# A nanobody against a halobacterial HAD family hydrolase

## How the nanobody sits

Our target is a HAD family hydrolase from Halobacteria, possibly one domain of it: MSIRIDDHDAIVYDLDGTLVRLAVNWKAAAEEATAAFAEAGVDADADLWSLLETAPEHGLADELESILAAHERRGAKRSIRLPLADRLPHRDRPVGVCSLNAESACRLALDRHDLSAHVGVVVGRDSVATHKPDPTPLLATVDRLGADPERTLFVGDSERDALTAERAGVAFAWADAVADSVPAER

We start from this nanobody: QVQLVESGGGSVQPGESLRLSCQASGRTFGDLSMAWYRQAPGKQRELVARISTVRIISYGDSAWGRFTISRDNTRNTVYLQMTSLNVEDTAVYYCNGRSGMGFPPALDKDYWGRGTQVTVSS

Computed backbone of the complex, before any changes:
């Protein structure tokens, strides 16, 4: 049986790659972040996940967050809408967003595509203390929606999202399975 | 770099079964979500099934009730068990692997096999 949105009390979506595609210059973001680490005396790779993981121990978490959020906000302002966005429930159940992008960028992207009225809760990278695939961001989203994890569906496009849902005890569906057709690009 | 090789395609009659296999090489299979897609003549490629590294599964509408995806992480192989085949299942079936634990997710890579033909005809 295909997973159906209608079989759940609440739906949580990932954002980038699921509802929208952000137009972020990730090369520029990584270069700026790496330079900030170097100025602090920390020699680091341009791998953004590694930078996110190590920033707190060097006192760089706030600076890294500021850099990434600025790039993500610019990317949100130039984002494109993906087909799944047309299938958000019309006020008949709570909808949330749980994303590794900055909350401010998530809100800008939702506003740009006229999705904000459909989404009651936004949890971004900076909204809680941990990041996907830790279950806490998703559980916080579900809690703020007033929903039960066991009756909630998380829809995403990455292995990170699938693992997050598994750890949270939340049902998961791949975005391309819910959209009824293969997205044109990945 | 990951290389994906499909096998098990062929010609069968309506109502029969086939098992497709896809073996991955080049990097740890356990890091990839794995999928089967298909493309029939004149149609767009469509998802058949996807399975996460922790065996969370989604099926496309075309596979509903008839196909089963599974993975063997020790053999680096994903399978598609197809039953109750009909002529509408005639297509090239493609194996897909996607890395998905990095950030940003937009830089995740898809790896594609070259496909295996499945033909269902009386």
């Amino acid at each position: 049986m295909s997973i159906r949105i209608d079989d759940h009390d609440a739906i949580v979506y990932d954002l980038d790659g699921t509802l929208v595609r952000l137009a972020v210059n990730w090369k520029a973001a990584a270069e700026e972040a790496t330079a900030a680490f170097a100025e602090a005396g920390v020699d680091a790779d341009a791998d953004l996940w590694s930078l996110l993981e190590t920033a707190p121990e060097h006192g760089l978490a706030d600076e890294l967050e500021s850099i990434l959020a600025a790039h993500e906000r610019r990317g949100a302002k130039r984002s494109i809408r993906l087909p799944l966005a047309d299938r958000l429930p019309h006020r008949d159940r709570p909808v949330g967003v749980c994303s590794l992008n900055a909350e401010s960028a998530c809100r800008l992207a939702l506003d740009r595509h006229d999705l904000s009225a459909h989404v009651g809760v936004v949890v971004g990278r900076d909204s809680v203390a941990t990041h996907k695939p830790d279950p806490t961001p998703l559980l916080a989203t579900v809690d703020r929606l007033g929903a039960d994890p066991e009756r909630t569906l998380f829809v995403g496009d990455s292995e990170r999202d699938a693992l997050t849902a598994e750890r949270a005890g939340v049902a998961f569906a791949w975005a391309d399975a819910v959209a009824d057709s293969v997205p044109a690009e990945r | 770099q990951v290389q994906l090789v499909e096998s098990g395609g062929g010609s069968v009659q309506p109502g029969e079964s086939l098992r497709l296999s896809c073996q991955a090489s080049g990097r740890t299979f356990g890091d990839l979500s794995m999928a089967w897609y298909r493309q029939a003549p004149g149609k767009q490629r469509e998802l058949v099934a996807r399975i996460s590294t922790v065996r969370i599964i989604s099926y496309g509408d075309s596979a509903w009730g008839r196909f089963t995806i599974s993975r063997d992480n020790t053999r680096n192989t994903v399978y598609l068990q197809m039953t109750s085949l009909n002529v509408e299942d005639t297509a090239v079936y493609y194996c897909n692997g996607r890395s998905g634990m990095g950030f940003p997710p937009a830089l995740d890579k898809d790896y594609w096999g070259r496909g295996t033909q499945v033909t269902v005809s009386s």

Numbering runs sequentially along each chain, not by an antibody scheme. Each effect here reflects how a predicted interface is rated, so structures and outcomes alike are computed, not measured.

The nanobody's S33, R50, S52 and S58 gather around the target's W174, and R50 forms a salt bridge with the target's D176. Nearby in CDR2, T53 hydrogen-bonds to the target's E159. In CDR3, residues 100 to 102 make backbone hydrogen bonds with the target's R160, while F103 lies among the target's W26, L48, W49, L52 and L100.

Each mutant is compared with the parent sequence, meaning the best design so far. All substitutions are in the nanobody.

## CDR2 and the target's E159 helix

We begin with S52V, I56V and Y59M, all in CDR2, and this mutant scores below the parent sequence. Before the change, S52 rests on the target's W174, I56 on its A162, E166 and F172, and Y59 only grazes the target. The mutant has no reliable predicted pose, so we cannot tell which substitution matters.

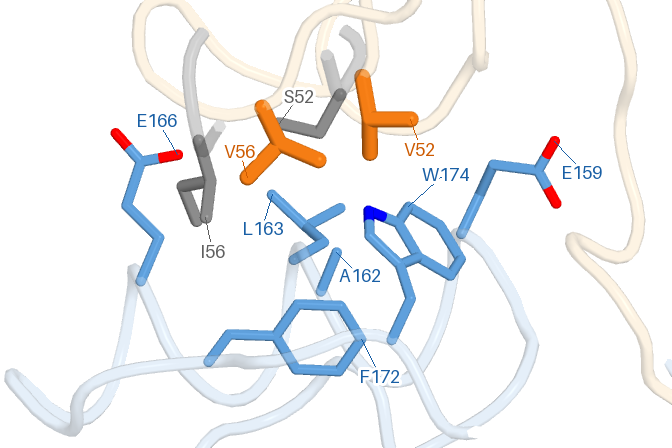
I56V and S52V near the target's A162, E166, F172 and W174, with old side chains in gray, new ones in orange and target residues in blue. In every panel, a dashed line is a polar contact in that particular model; the text goes by what most predictions agree on, which may be fewer bonds.

M101F, alone in CDR3, is expected to give a weaker binder. The flexible methionine lies against the target's P133, E159 and R160. A rigid ring may be harder to accommodate in this background, but without a trustworthy pose that is a guess.

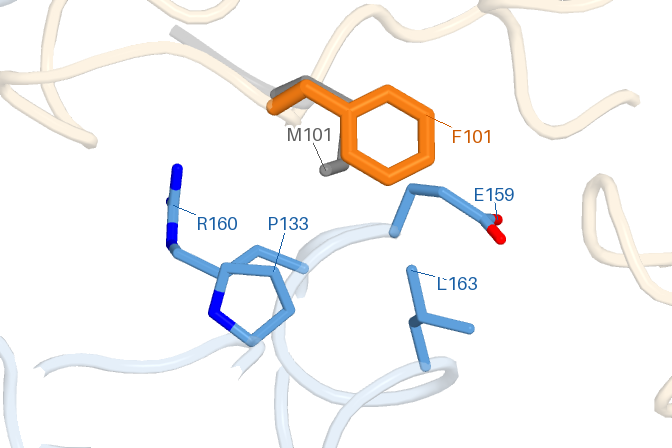
M101F beside the target's P133, E159, R160 and L163.

With T53S, the mutant scores below its parent. Serine keeps threonine's packing and both kinds of hydrogen bond to the target's E159, and CDR3 even gains contacts with the target's L163 and L100. Only a methyl group is removed, and the contacts do not explain the drop.

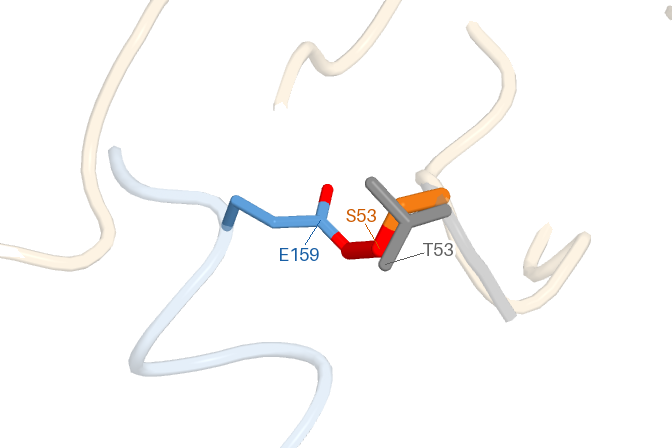
T53S next to the target's E159.

## R50 and the CDR3 prolines

Combining R50Y, R98H and P104V is expected to make a much weaker binder. In the parent, R50 pairs with the target's D176, R98 hydrogen-bonds to the backbone of its D157, and P104 touches its W26. No dependable pose emerges. Tyrosine cannot form the salt bridge, which is one plausible cause among several.

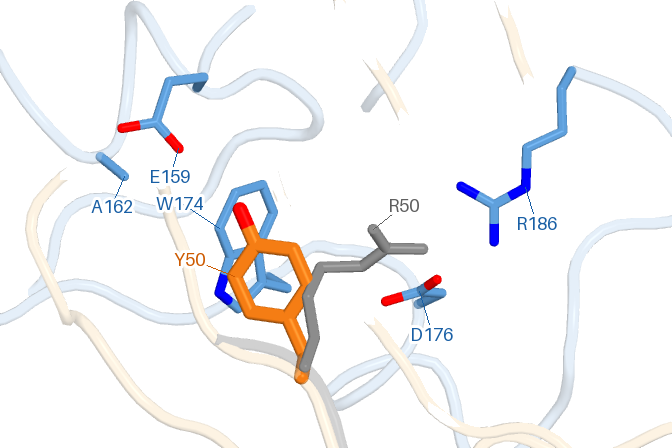
R50Y, laid onto the parent's pose, near the target's W174 and D176.

The single substitution P105L scores below the parent sequence. This CDR3 proline only brushes the target's R160, and leucine finds no lasting contact. Proline restricts the backbone, so its value may lie in shaping the loop.

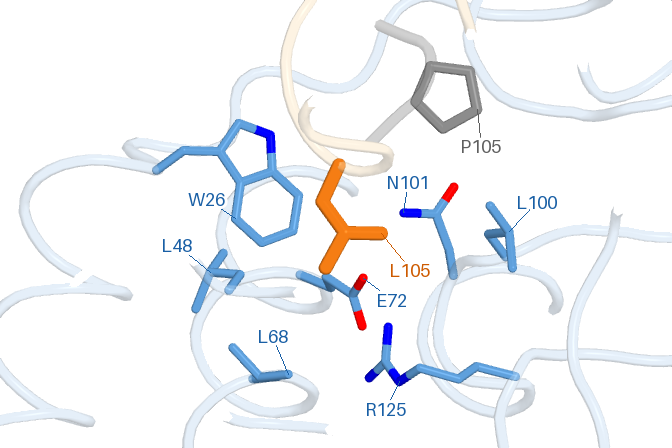
P105L, with the old binder laid onto the new pose, near the target's W26, L48 and L100.

Next come R50F, Y59Q and P104L, which together score far below the parent. Again there is no credible pose. Both mutants that give up R50's charge beside the target's D176 also give up P104 against its W26, so we cannot separate those losses.

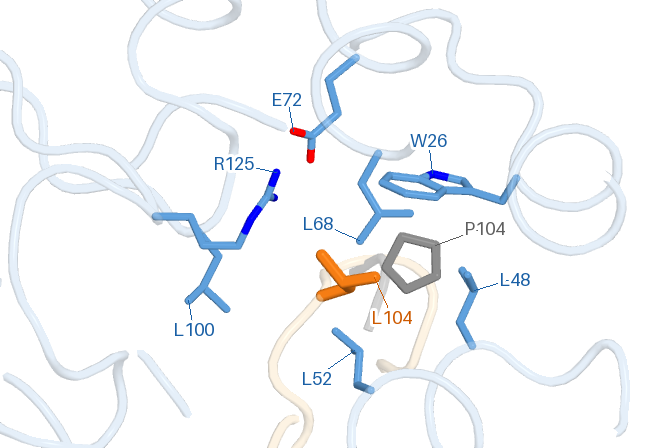
P104L near the target's W26, L48 and L52.

## Along CDR2 and into CDR3

I57T is expected to be a stronger binder. Neither side chain at this CDR2 position makes steady contact with the target. Elsewhere, P105 gains the target's W26 and F103 loses its L48. Threonine keeps isoleucine's branching while adding polarity, and any benefit is presumably indirect. This mutant becomes the parent sequence.

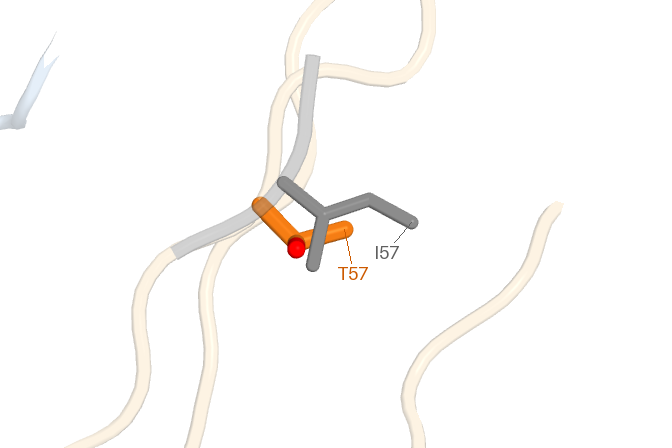
I57T, with no target residue close enough to draw.

Now T53S, R98D and P105T together score below the new parent. The pose shifts. S53 keeps its hydrogen bonds to the target's E159 but loses the packing, and T105 touches the target's L48 instead of W26. D98 brings a negative charge near the target's D157 and E159, which may be unfavorable. CDR2 also loses several contacts, so no single cause stands out.

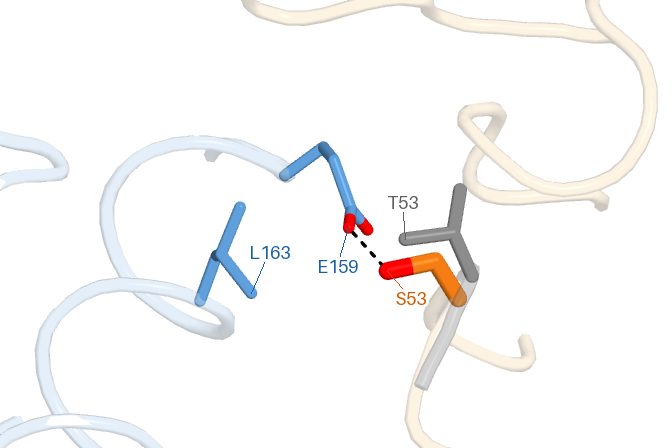
T53S beside the target's E159 and L163.

## The tip of CDR3

We try M101F again, now with T57 present, and it scores far below the parent. Methionine packs against the target's E159 and R160, with a backbone hydrogen bond to R160, whereas phenylalanine merely skims R160. S52 and S58 also lose contacts with the target's W174. In this setting, the ring appears not to seat.

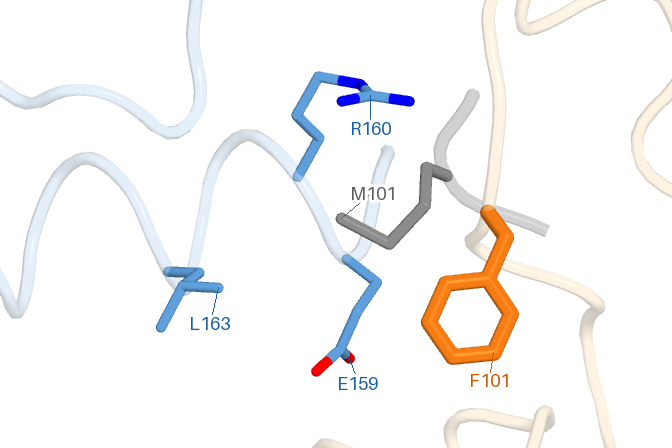
M101F near the target's E159, R160 and L163.

The combination G102H, F103Y and P104D is expected to be a weaker binder. Yet H102 makes a backbone hydrogen bond to the target's R160, and Y103 extends phenylalanine's packing while hydrogen-bonding to the target's E72, R125 and L100 backbone. Against that, D104 loses the target's L48, P105 its W26, and S58 a hydrogen bond to its W174. Putting a charge beside hydrophobic residues may cost more than the new bonds return.

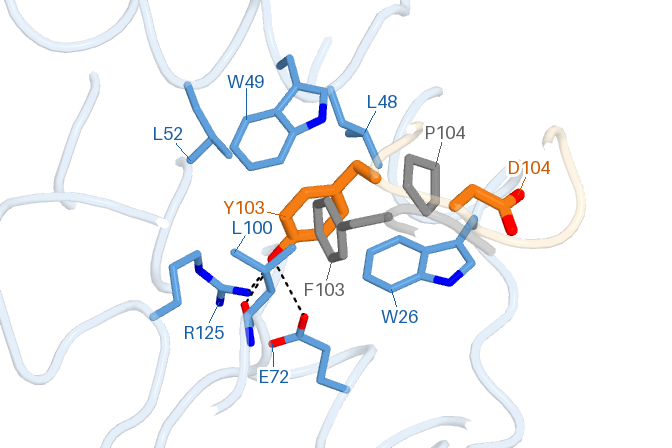
F103Y and P104D among the target's W26, L48, W49, E72, L100 and R125.

With S33T, M101F and A106E together, the mutant scores above the parent sequence. In CDR1, S33 has only faint contact with the target's E159 and W174, whereas T33 hydrogen-bonds to the first and packs against the second. F101 now lies against the target's P133, E159, R160 and L163, keeping the backbone hydrogen bond. F103 gains the target's L48 and W49, though CDR2 loses some contacts.

E106 replaces an alanine that grazes the target's W26 and sits near its D16, a like charge that should repel. Since M101F alone scores lower twice, its companions probably help the ring seat, but no one substitution can take the credit. All three carry forward.

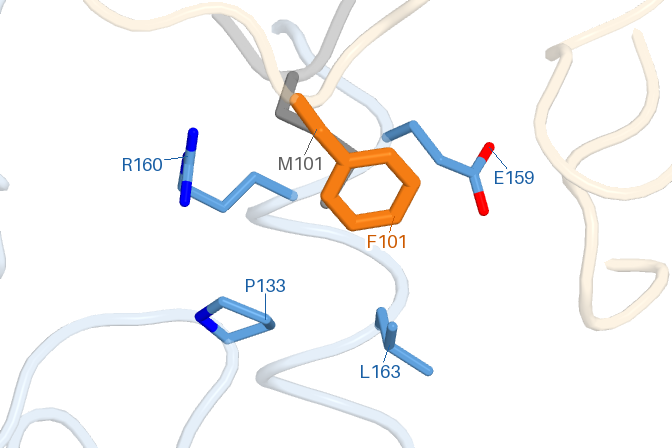
M101F against the target's P133, E159, R160 and L163.

## The edges of the interface

R55G, R98K and E106A give a mutant that scores below this parent. Positions 55 and 98 have no stable target contact before or after, and A106 removes the like-charge pairing with the target's D16. Relieving that repulsion ought to help, so the contacts leave the result unexplained.

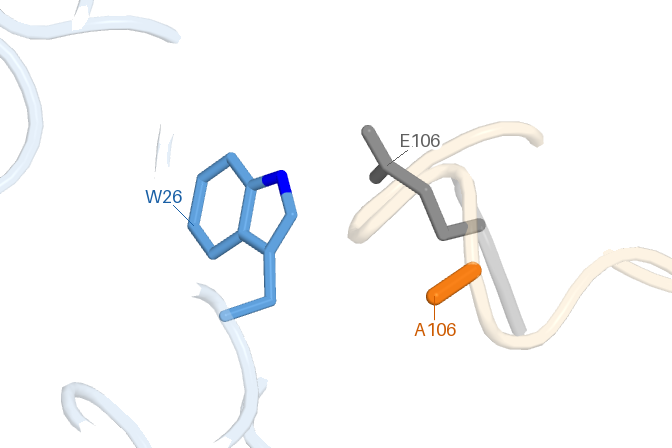
E106A near the target's W26.

## Around the target's E159, R160 and W174

A weaker binder is expected from T53K, F101Q and G102A. Lysine offers a charge complementary to the target's E159, yet forms no salt bridge and loses threonine's side-chain hydrogen bond. Q101 keeps the target's E159 and R160 but no longer reaches its P133 and L163, while A102 retains the backbone bond to R160. The lost hydrogen bond and hydrophobic packing are both plausible causes.

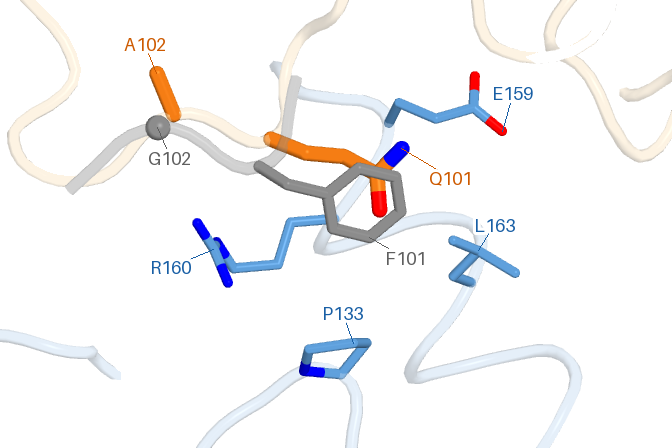
F101Q and G102A beside the target's P133, E159, R160 and L163.

The mutant carrying I56M, S58T and G100P scores far below the parent. There, I56 touches the target's F172, S58 its W174, and G100 makes a backbone-to-backbone hydrogen bond with its R160. Proline lacks an amide hydrogen and stiffens the chain, so it could disrupt that arrangement, but the mutant's pose is too uncertain to check.

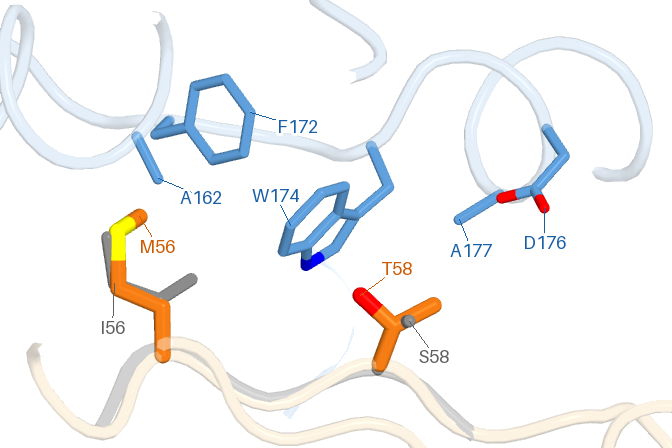
I56M and S58T, laid onto the parent's pose, near the target's F172, W174 and D176.

With T33I, T53V and G102I, we expect a much weaker binder. Both threonines hydrogen-bond to the target's E159, and their replacements have no hydroxyl to offer. Isoleucine also adds bulk where G102 meets the target's R160. Either could matter, and no convincing pose is available to decide.

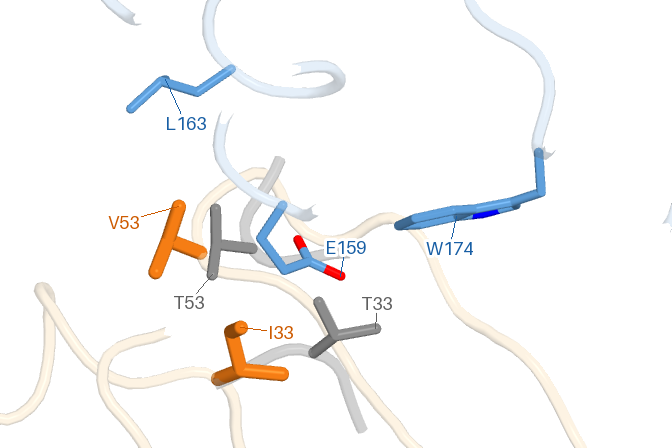
T33I and T53V near the target's E159, L163 and W174.

V54I, F101L and P104M score far below the parent sequence. I54 adds the target's L163 to its contact with E166, and M104 adds the target's L48 to W26. However, L101 loses the target's P133 and L163 and the backbone bond to R160, and framework W64 leaves the target's M1. Extra packing elsewhere apparently does not offset these losses.

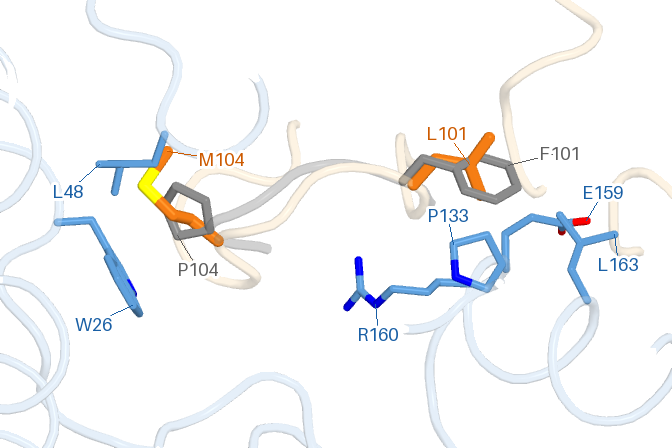
F101L and P104M near the target's W26, L48, P133, E159, R160 and L163.

## The whole interface

The best design carries I57T, S33T, M101F and A106E. It scores far above the start, and its predicted interface is confident: QVQLVESGGGSVQPGESLRLSCQASGRTFGDLTMAWYRQAPGKQRELVARISTVRITSYGDSAWGRFTISRDNTRNTVYLQMTSLNVEDTAVYYCNGRSGFGFPPELDKDYWGRGTQVTVSS

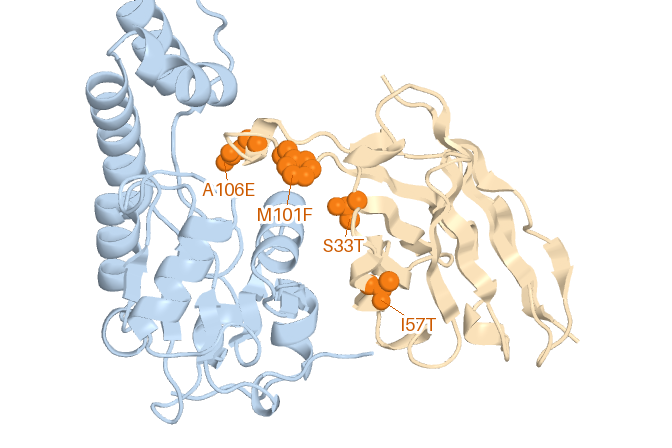
The final complex, with the target in pale blue, the nanobody in pale orange and side chains that differ from the start as orange spheres.

## What this target wants

The predictions favor small hydroxyl-bearing side chains facing the target's E159, specifically threonines at nanobody positions 33 and 53. Around the target's W174, they favor keeping S52, S58 and R50, whose positive charge meets the target's D176. Beside them, V54 and I56 cover the target's E166 and F172. Threonine is preferred to isoleucine at 57, despite making no steady contact.

In CDR3, the favored arrangement has glycines at 100 and 102 bonding through their backbones to the target's R160, F103 in the hydrophobic patch around the target's W26, and prolines at 104 and 105. Phenylalanine at 101 spans the target's P133 and L163, but is favored only in the company of T33 and E106.

The predictions discourage M101F alone, shortening T53 and replacing P105 with leucine. More tentatively, since the evidence comes from combined substitutions, avoid stripping the hydroxyls near the target's E159, removing R50's charge, or replacing the CDR3 glycines and P104.